# Side-chain substitutions in a minibinder against a DUF3126 protein

The target was a DUF3126 domain-containing protein from Alphaproteobacteria, and the sequence used may represent one domain of it. The binding site was a face of β-strands with exposed hydrophobic side chains, bordered by charged residues.

Target sequence: MNASDTAKVQRYLRQRFGNNKLSIARRENKEDSADLMLEDEFIGVVFQDNEDGETCYHVQISILEEDLDDTV

Starting binder, 74 residues: PSRLERARARRRFLKSAHETTLEWLRDAQGMPPSKANRRRILRYKAIAKSLLKKYLAAVKVEKIEEKIEAAENN

Predicted starting complex, target first:
Amino acid sequence: MNASDTAKVQRYLRQRFGNNKLSIARRENKEDSADLMLEDEFIGVVFQDNEDGETCYHVQISILEEDLDDTV
Amino acid sequence: PSRLERARARRRFLKSAHETTLEWLRDAQGMPPSKANRRRILRYKAIAKSLLKKYLAAVKVEKIEEKIEAAENN
């Protein structure tokens, strides 16, 4: 993902979820994907979908069982 | 875009996303062990598995739409 698209998606996610610690980490030579980070932790992937002549973005977050709190 | 064109676009996207996730999984598996890297590997594995299931379903949908368009053009 280029820097401009990355900044726009990051701003949208931060605003929509009310969390300025969300960030998108770009990878070199990857035009259509990036890592989603919360502070310093990798939590998921952002995909840019251009395949039907329109652009949209998919965010996939993995929740690990070990992160679920048993305490009430 | 036609239903067939949309089905092909979705299949191509899912294939590309799955291939990218597998590449990143392999990169992570080549890194030194750490708690953070173990969790990264588990997340990429889960994402890759989900994308593969969606990709296989999209291939079936594309084949159905190809048959429909072939029948409509005859």

Binder helix 1 ran from target E51 and D52, across F47, to the basic pair R27 and K30. Helix 2 covered target F42, V45 and L64 and reached an acidic cluster of E41, E66 and D67. All structures and outcomes here were computed, and none of the binders was made or assayed. At each step, a script applied substitutions to the best design so far, called the current lead.

## Step 1: R39K and R40H

Together, R39K and R40H in helix 2 were predicted to impair binding. Binder R39 had formed salt bridges with the target's acidic cluster, and R40 with target D35. The variant could not be placed reliably on the target, so its contacts were unknown, and the starting design was retained.

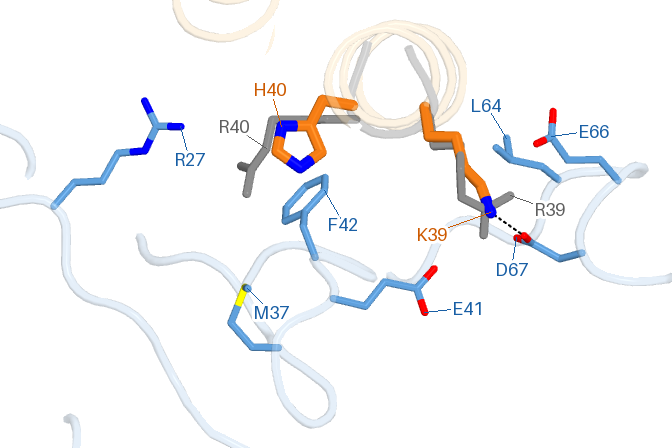
R39K and R40H near target F42, E41, E66 and D67, with old side chains in gray, new ones in orange and target residues in blue. Throughout, dashed lines are the polar contacts of just the one model drawn; a bond that most other predictions lack is treated as absent in the text.

## Step 2: A9R

With A9R in helix 1, the modelled interface deteriorated. Like alanine, arginine lay against target E51 and D52, and it added a salt bridge to D52. Farther along, however, binder T20 lost its hydrogen bond to target K30, which may have offset the new charge pair. A9 was kept.

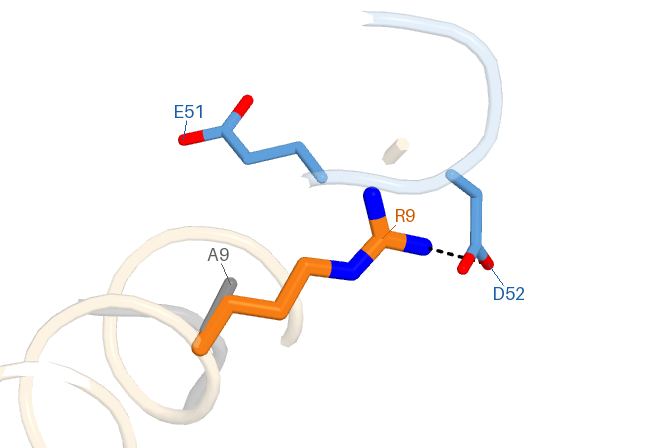
A9R beside target E51 and D52.

## Step 3: T20D and L42Y

The variant carrying T20D and L42Y was predicted to bind more weakly and was dropped. In helix 1, D20 formed a salt bridge with target K30, but gave up threonine's contact with target F47 and sat near the like-charged target D32. In helix 2, Y42 touched target L64 as leucine had. Repulsion and lost packing at position 20 were plausible causes, although neither substitution was tested alone.

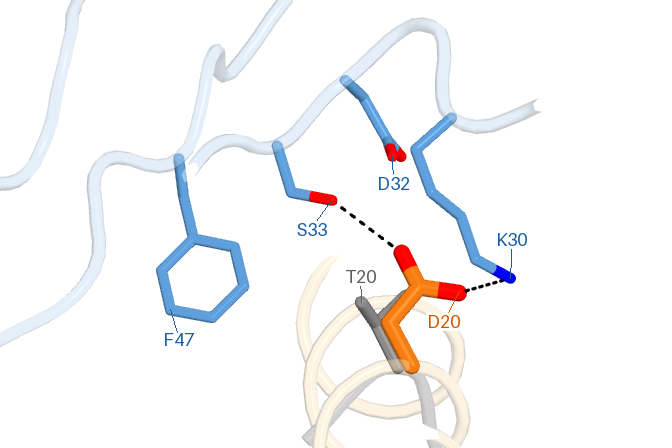
T20D among target K30, D32, S33 and F47.

## Step 4: R40I

On its own, R40I was predicted to be harmful. Isoleucine preserved contact with target F42 and removed a positive charge near target R27, but sacrificed the salt bridge to target D35. The hydrogen bond from binder T20 to target K30 also disappeared. These losses apparently outweighed any relief from repulsion, and the current lead was unchanged.

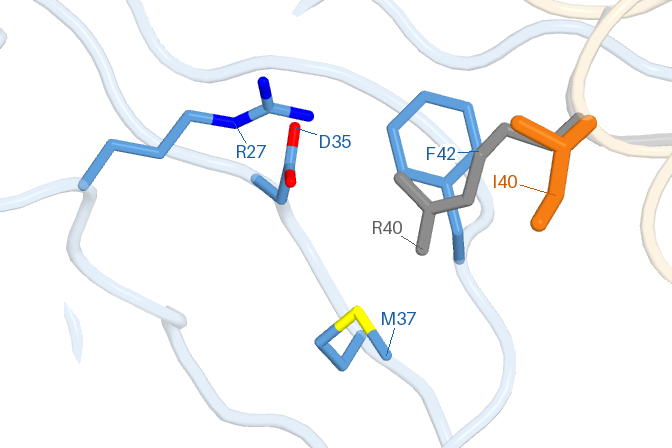
R40I with target R27, D35, M37 and F42.

## Step 5: T20A and I47M

The modelled interface deteriorated under T20A and I47M, and neither was kept. Alanine no longer reached target K30 or F47, whereas M47 in helix 2 retained isoleucine's contacts with target V45 and Q60. Binder D27 and Y44 also lost polar links to target R27 and D35, respectively, suggesting a wider loosening around the basic edge of the site.

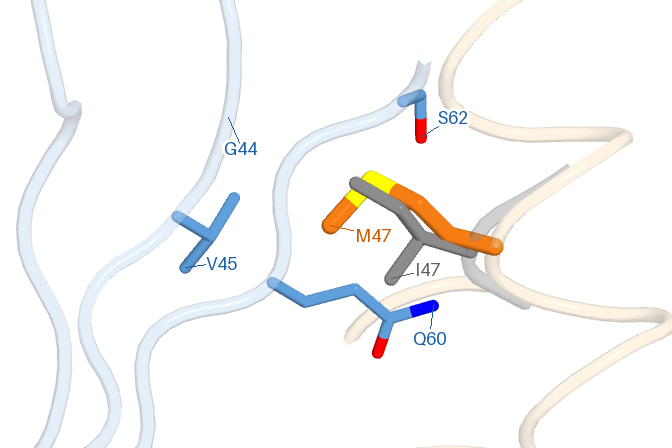
I47M near target G44, V45, Q60 and S62.

## Step 6: W24Y

W24Y, in helix 1, was predicted to improve binding. Tryptophan had rested against target R27, K30, S33, A34 and V45. The smaller tyrosine relinquished A34 and V45 but formed a hydrogen bond to S33. An aromatic ring tipped with a hydroxyl seemed to suit this partly polar patch better than a larger ring, and the variant became the current lead.

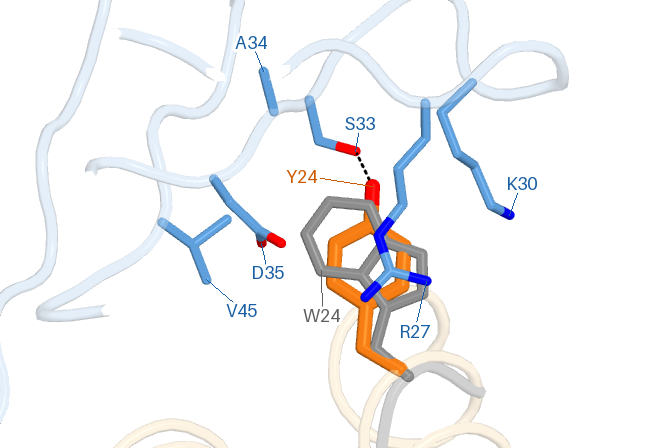
W24Y among target R27, K30, S33, A34 and V45.

## Step 7: I47W and L51W

Introducing I47W and L51W into helix 2 was predicted to impair binding severely. W47 spread beyond target G44 and Q60 onto F42, V45, I61 and S62, while W51 touched target Q60 as well as F47. Meanwhile, binder L42 left target L64, and binder R43 traded its backbone hydrogen bond to target S62 for a different one. The bulky rings may have shifted the helix from its seat, and both were rejected.

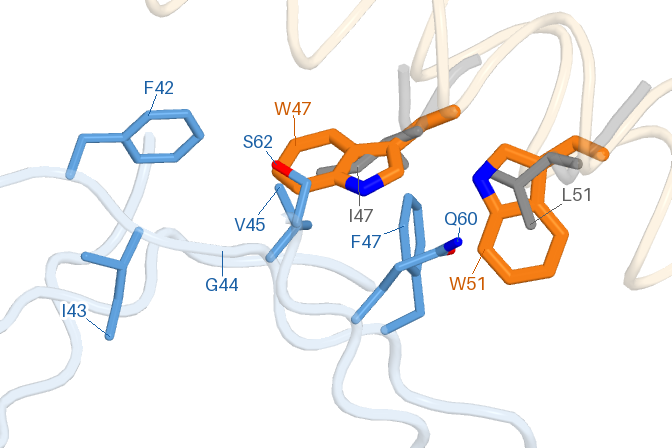
I47W and L51W over target F42, V45, F47, Q60 and S62.

## Step 8: A9N and Y24W

Combining A9N with the reversion Y24W gave a design predicted to bind more weakly. W24 recovered its earlier packing but lacked the hydrogen bond to target S33. N9 lost contact with target D52, and nearby binder R12 lost its salt bridge to target E51. The result agreed with step 6, though A9N may have contributed, and A9 and Y24 stayed.

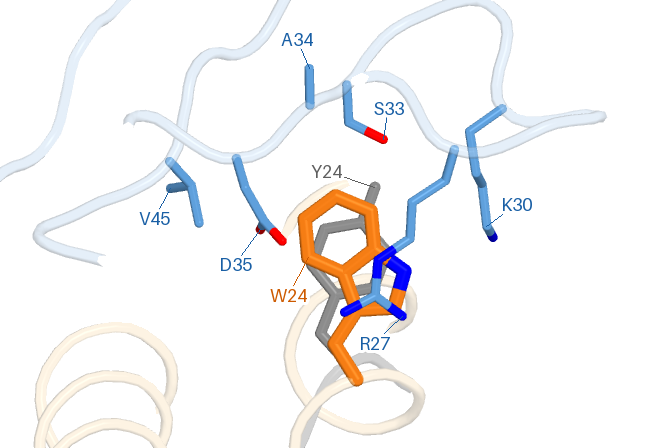
Y24W beside target R27, K30, S33, A34 and V45.

## Step 9: R12E and R39E

The charge reversals R12E and R39E were predicted to be very harmful and were discarded. In helix 1, R12 had paired with target E51, while R39 had engaged target E41, E66 and D67. No dependable bound arrangement emerged for the variant, but glutamates facing these acidic residues would be expected to repel them.

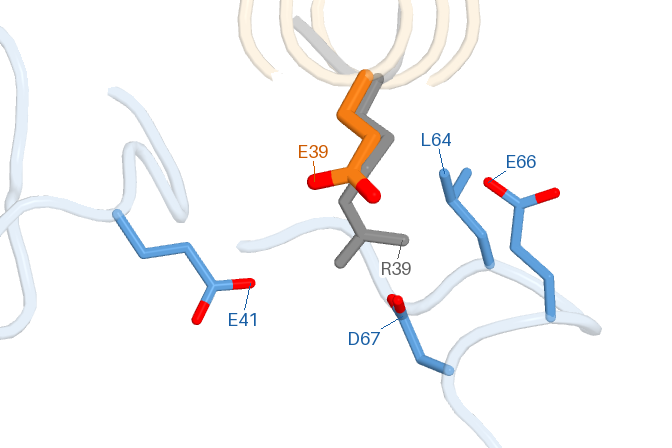
R39E with target E41, L64, E66 and D67.

## Step 10: E23W and Y44V

After E23W in helix 1 and Y44V in helix 2, the modelled interface improved. W23 exchanged a salt bridge with target K30 for packing against target R27, N29 and K30. V44 still touched target F42, but lost tyrosine's contact with V45 and its hydrogen bonds to R27 and D35 on the target.

Binder Y24 now left target S33, hydrogen-bonded to target D35 and met target F42, possibly using space freed by the smaller valine. Binder T20 also gained contact with target F47. This step could not separate the two substitutions, and both entered the current lead.

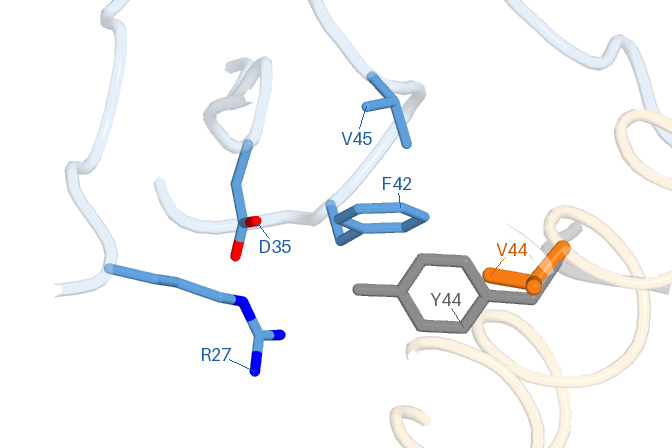
Y44V near target R27, D35, F42 and V45.

## Step 11: D27E

D27E in helix 1 was predicted to be harmless, with no clear benefit. Either acid formed a salt bridge with target R27, so this pairing appeared tolerant of side-chain length. Binder Y24 regained a hydrogen bond to target S33, but the current lead kept D27.

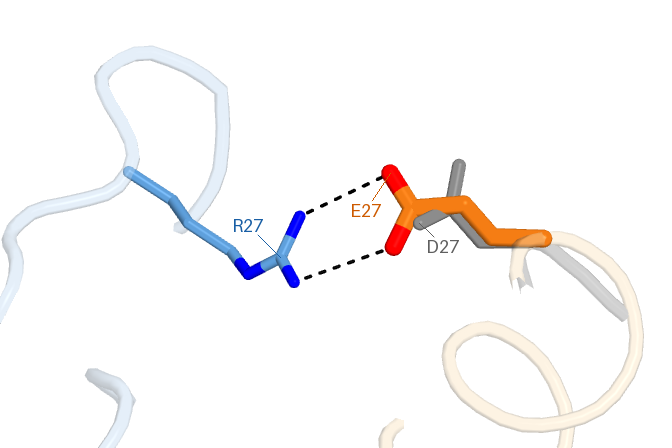
Binder substitution D27E beside target R27.

## Step 12: R39L

With R39L, the binder was predicted to bind more weakly. Leucine merely touched target E66, whereas arginine had formed salt bridges across the acidic cluster and leaned on target L64. This single substitution supported a role for positive charge here, and R39 was retained.

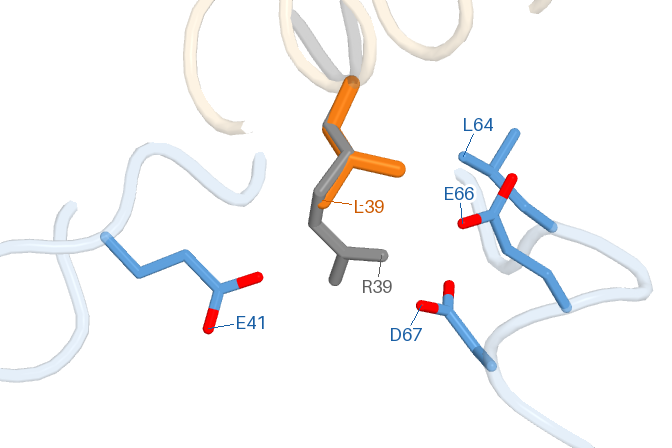
R39L facing target E41, L64, E66 and D67.

## Step 13: Y24S

The modelled interface deteriorated sharply with Y24S. Tyrosine had contacted target R27, D35, F42 and V45, with a hydrogen bond to D35, while serine only grazed R27. Binder T20 and W23 also lost packing against target F47 and R27, respectively. A hydroxyl apparently could not serve without the reach and surface of the ring, so Y24 remained.

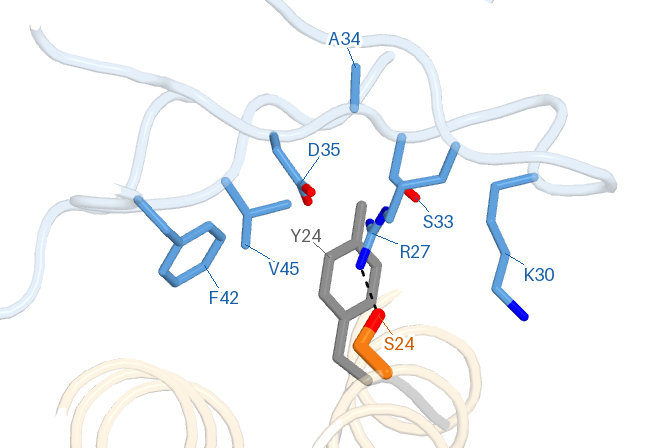
Y24S among target R27, D35, F42 and V45.

## Step 14: Y24N and R40L

Y24N with R40L was predicted to impair binding greatly, and the pair was not adopted. N24 hydrogen-bonded to target R27 but did not reach D35, F42 or V45. L40 kept contact with target F42 without arginine's salt bridge, leaving neither position bonded to target D35. Given step 13, loss of the ring was probably a substantial part of the cost.

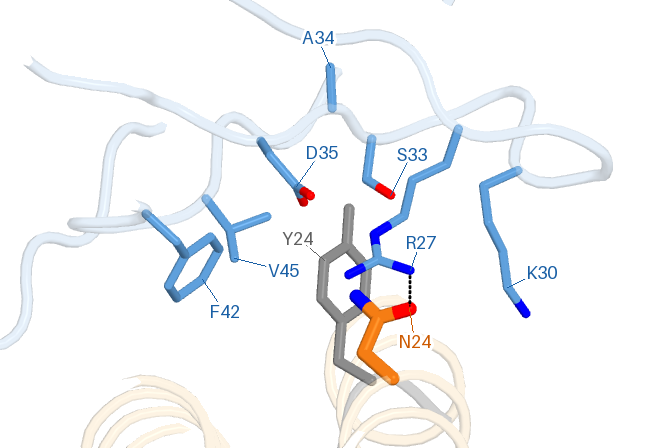
Y24N with target R27, D35, F42 and V45.

## Step 15: L42Y and R43N

A design with L42Y and R43N in helix 2 was predicted to bind far more weakly and was set aside. Y42 again preserved contact with target L64. N43 hydrogen-bonded to target S62, but lost arginine's salt bridges to target E41 and D67 and its hydrogen bond to the backbone of target F42. Binder R12 also lost its salt bridge to target E51. The contacts pointed toward R43N, although L42Y, also present in step 3, could not be excluded.

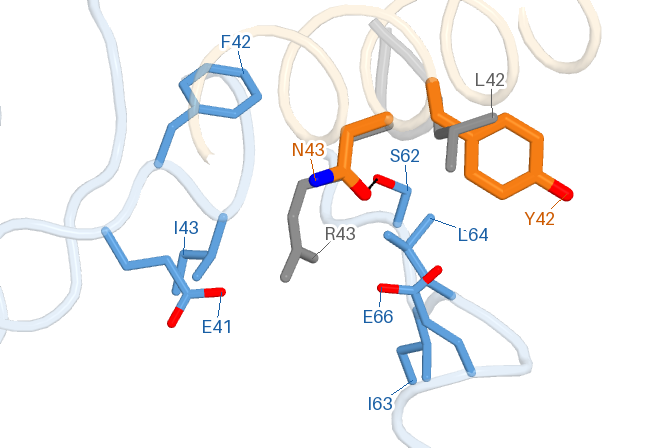
R43N and L42Y near target E41, F42, S62 and L64.

## Step 16: P1Q and R40M

P1Q and R40M were jointly predicted to be helpful and passed into the current lead. Neither residue at the binder's N-terminus made lasting contact with the target. M40 lay against target F42, giving up the salt bridge to target D35 and removing the charge near target R27.

Isoleucine had made the same trade in step 4 with the opposite outcome, so these contacts alone did not explain the gain. Flexible methionine may have fitted better, or the bond from binder Y24 to target D35 may have made arginine dispensable. A contribution from P1Q remained possible.

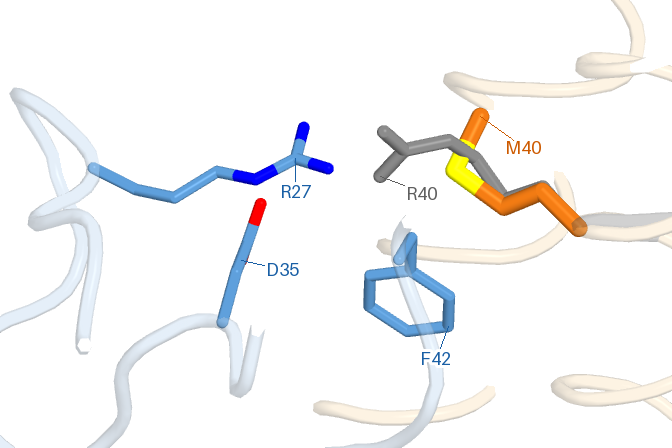
R40M beside target R27, D35 and F42.

## Step 17: W23E and N74Q

W23E and N74Q left predicted binding essentially unchanged and were not carried forward. E23 replaced packing against target R27 and K30 with a salt bridge to K30, which binder D27 now also engaged. The binder's C-terminal residue had no stable target contact in either form. The apparent tolerance of this reversion suggested that Y44V had mattered more than E23W in step 10.

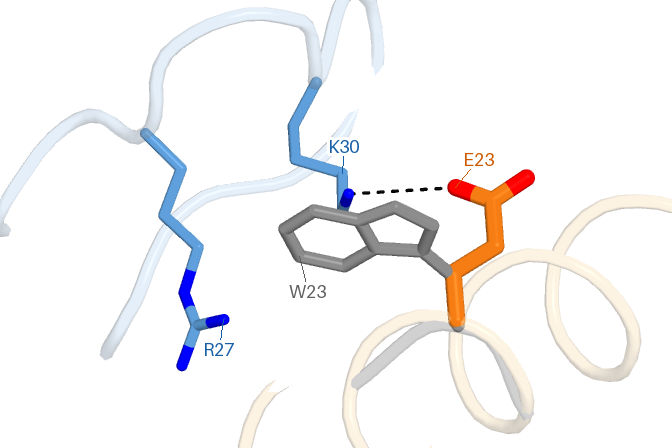
W23E near target R27 and K30.

## The design with P1Q, E23W, W24Y, R40M and Y44V

The best design overall came from step 16. It was predicted to bind far more tightly than the starting binder, and its interface was modelled with confidence.

Final sequence: QSRLERARARRRFLKSAHETTLWYLRDAQGMPPSKANRRMILRVKAIAKSLLKKYLAAVKVEKIEEKIEAAENN

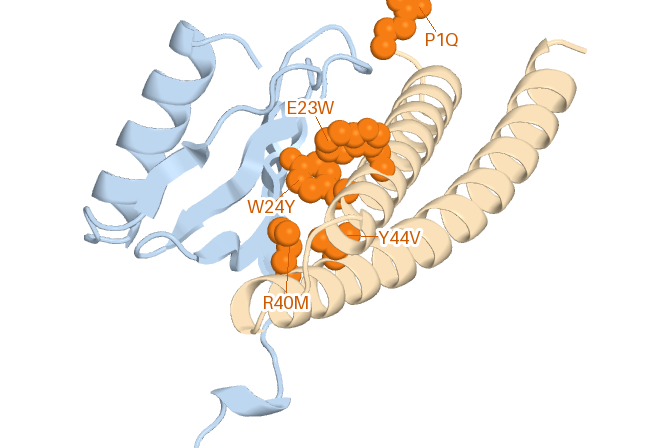
The final complex, with the target in pale blue, the binder in pale orange and side chains that differ from the start as orange spheres.

Against this target, the predictions favored arginines at binder positions 39 and 43, facing the acidic cluster, and probably at position 12, opposite target E51. They favored tyrosine at position 24, reaching target D35 and F42, in combination with valine at 44 and methionine at 40. Position 23 accepted tryptophan or glutamate, and position 27 either acid. Binder F13, A17, T20 and L51 covered target F47, and R38 paired with target E66, although positions 13, 17 and 38 were never varied.

The predictions disfavored small polar residues at binder position 24, removal or reversal of the charges facing the target's acidic cluster, and paired tryptophans at 47 and 51. Designs that enlarged A9 or replaced T20 also fared worse, mostly with other substitutions present. Added contacts were a poor guide on their own, especially when they came at the expense of existing ones.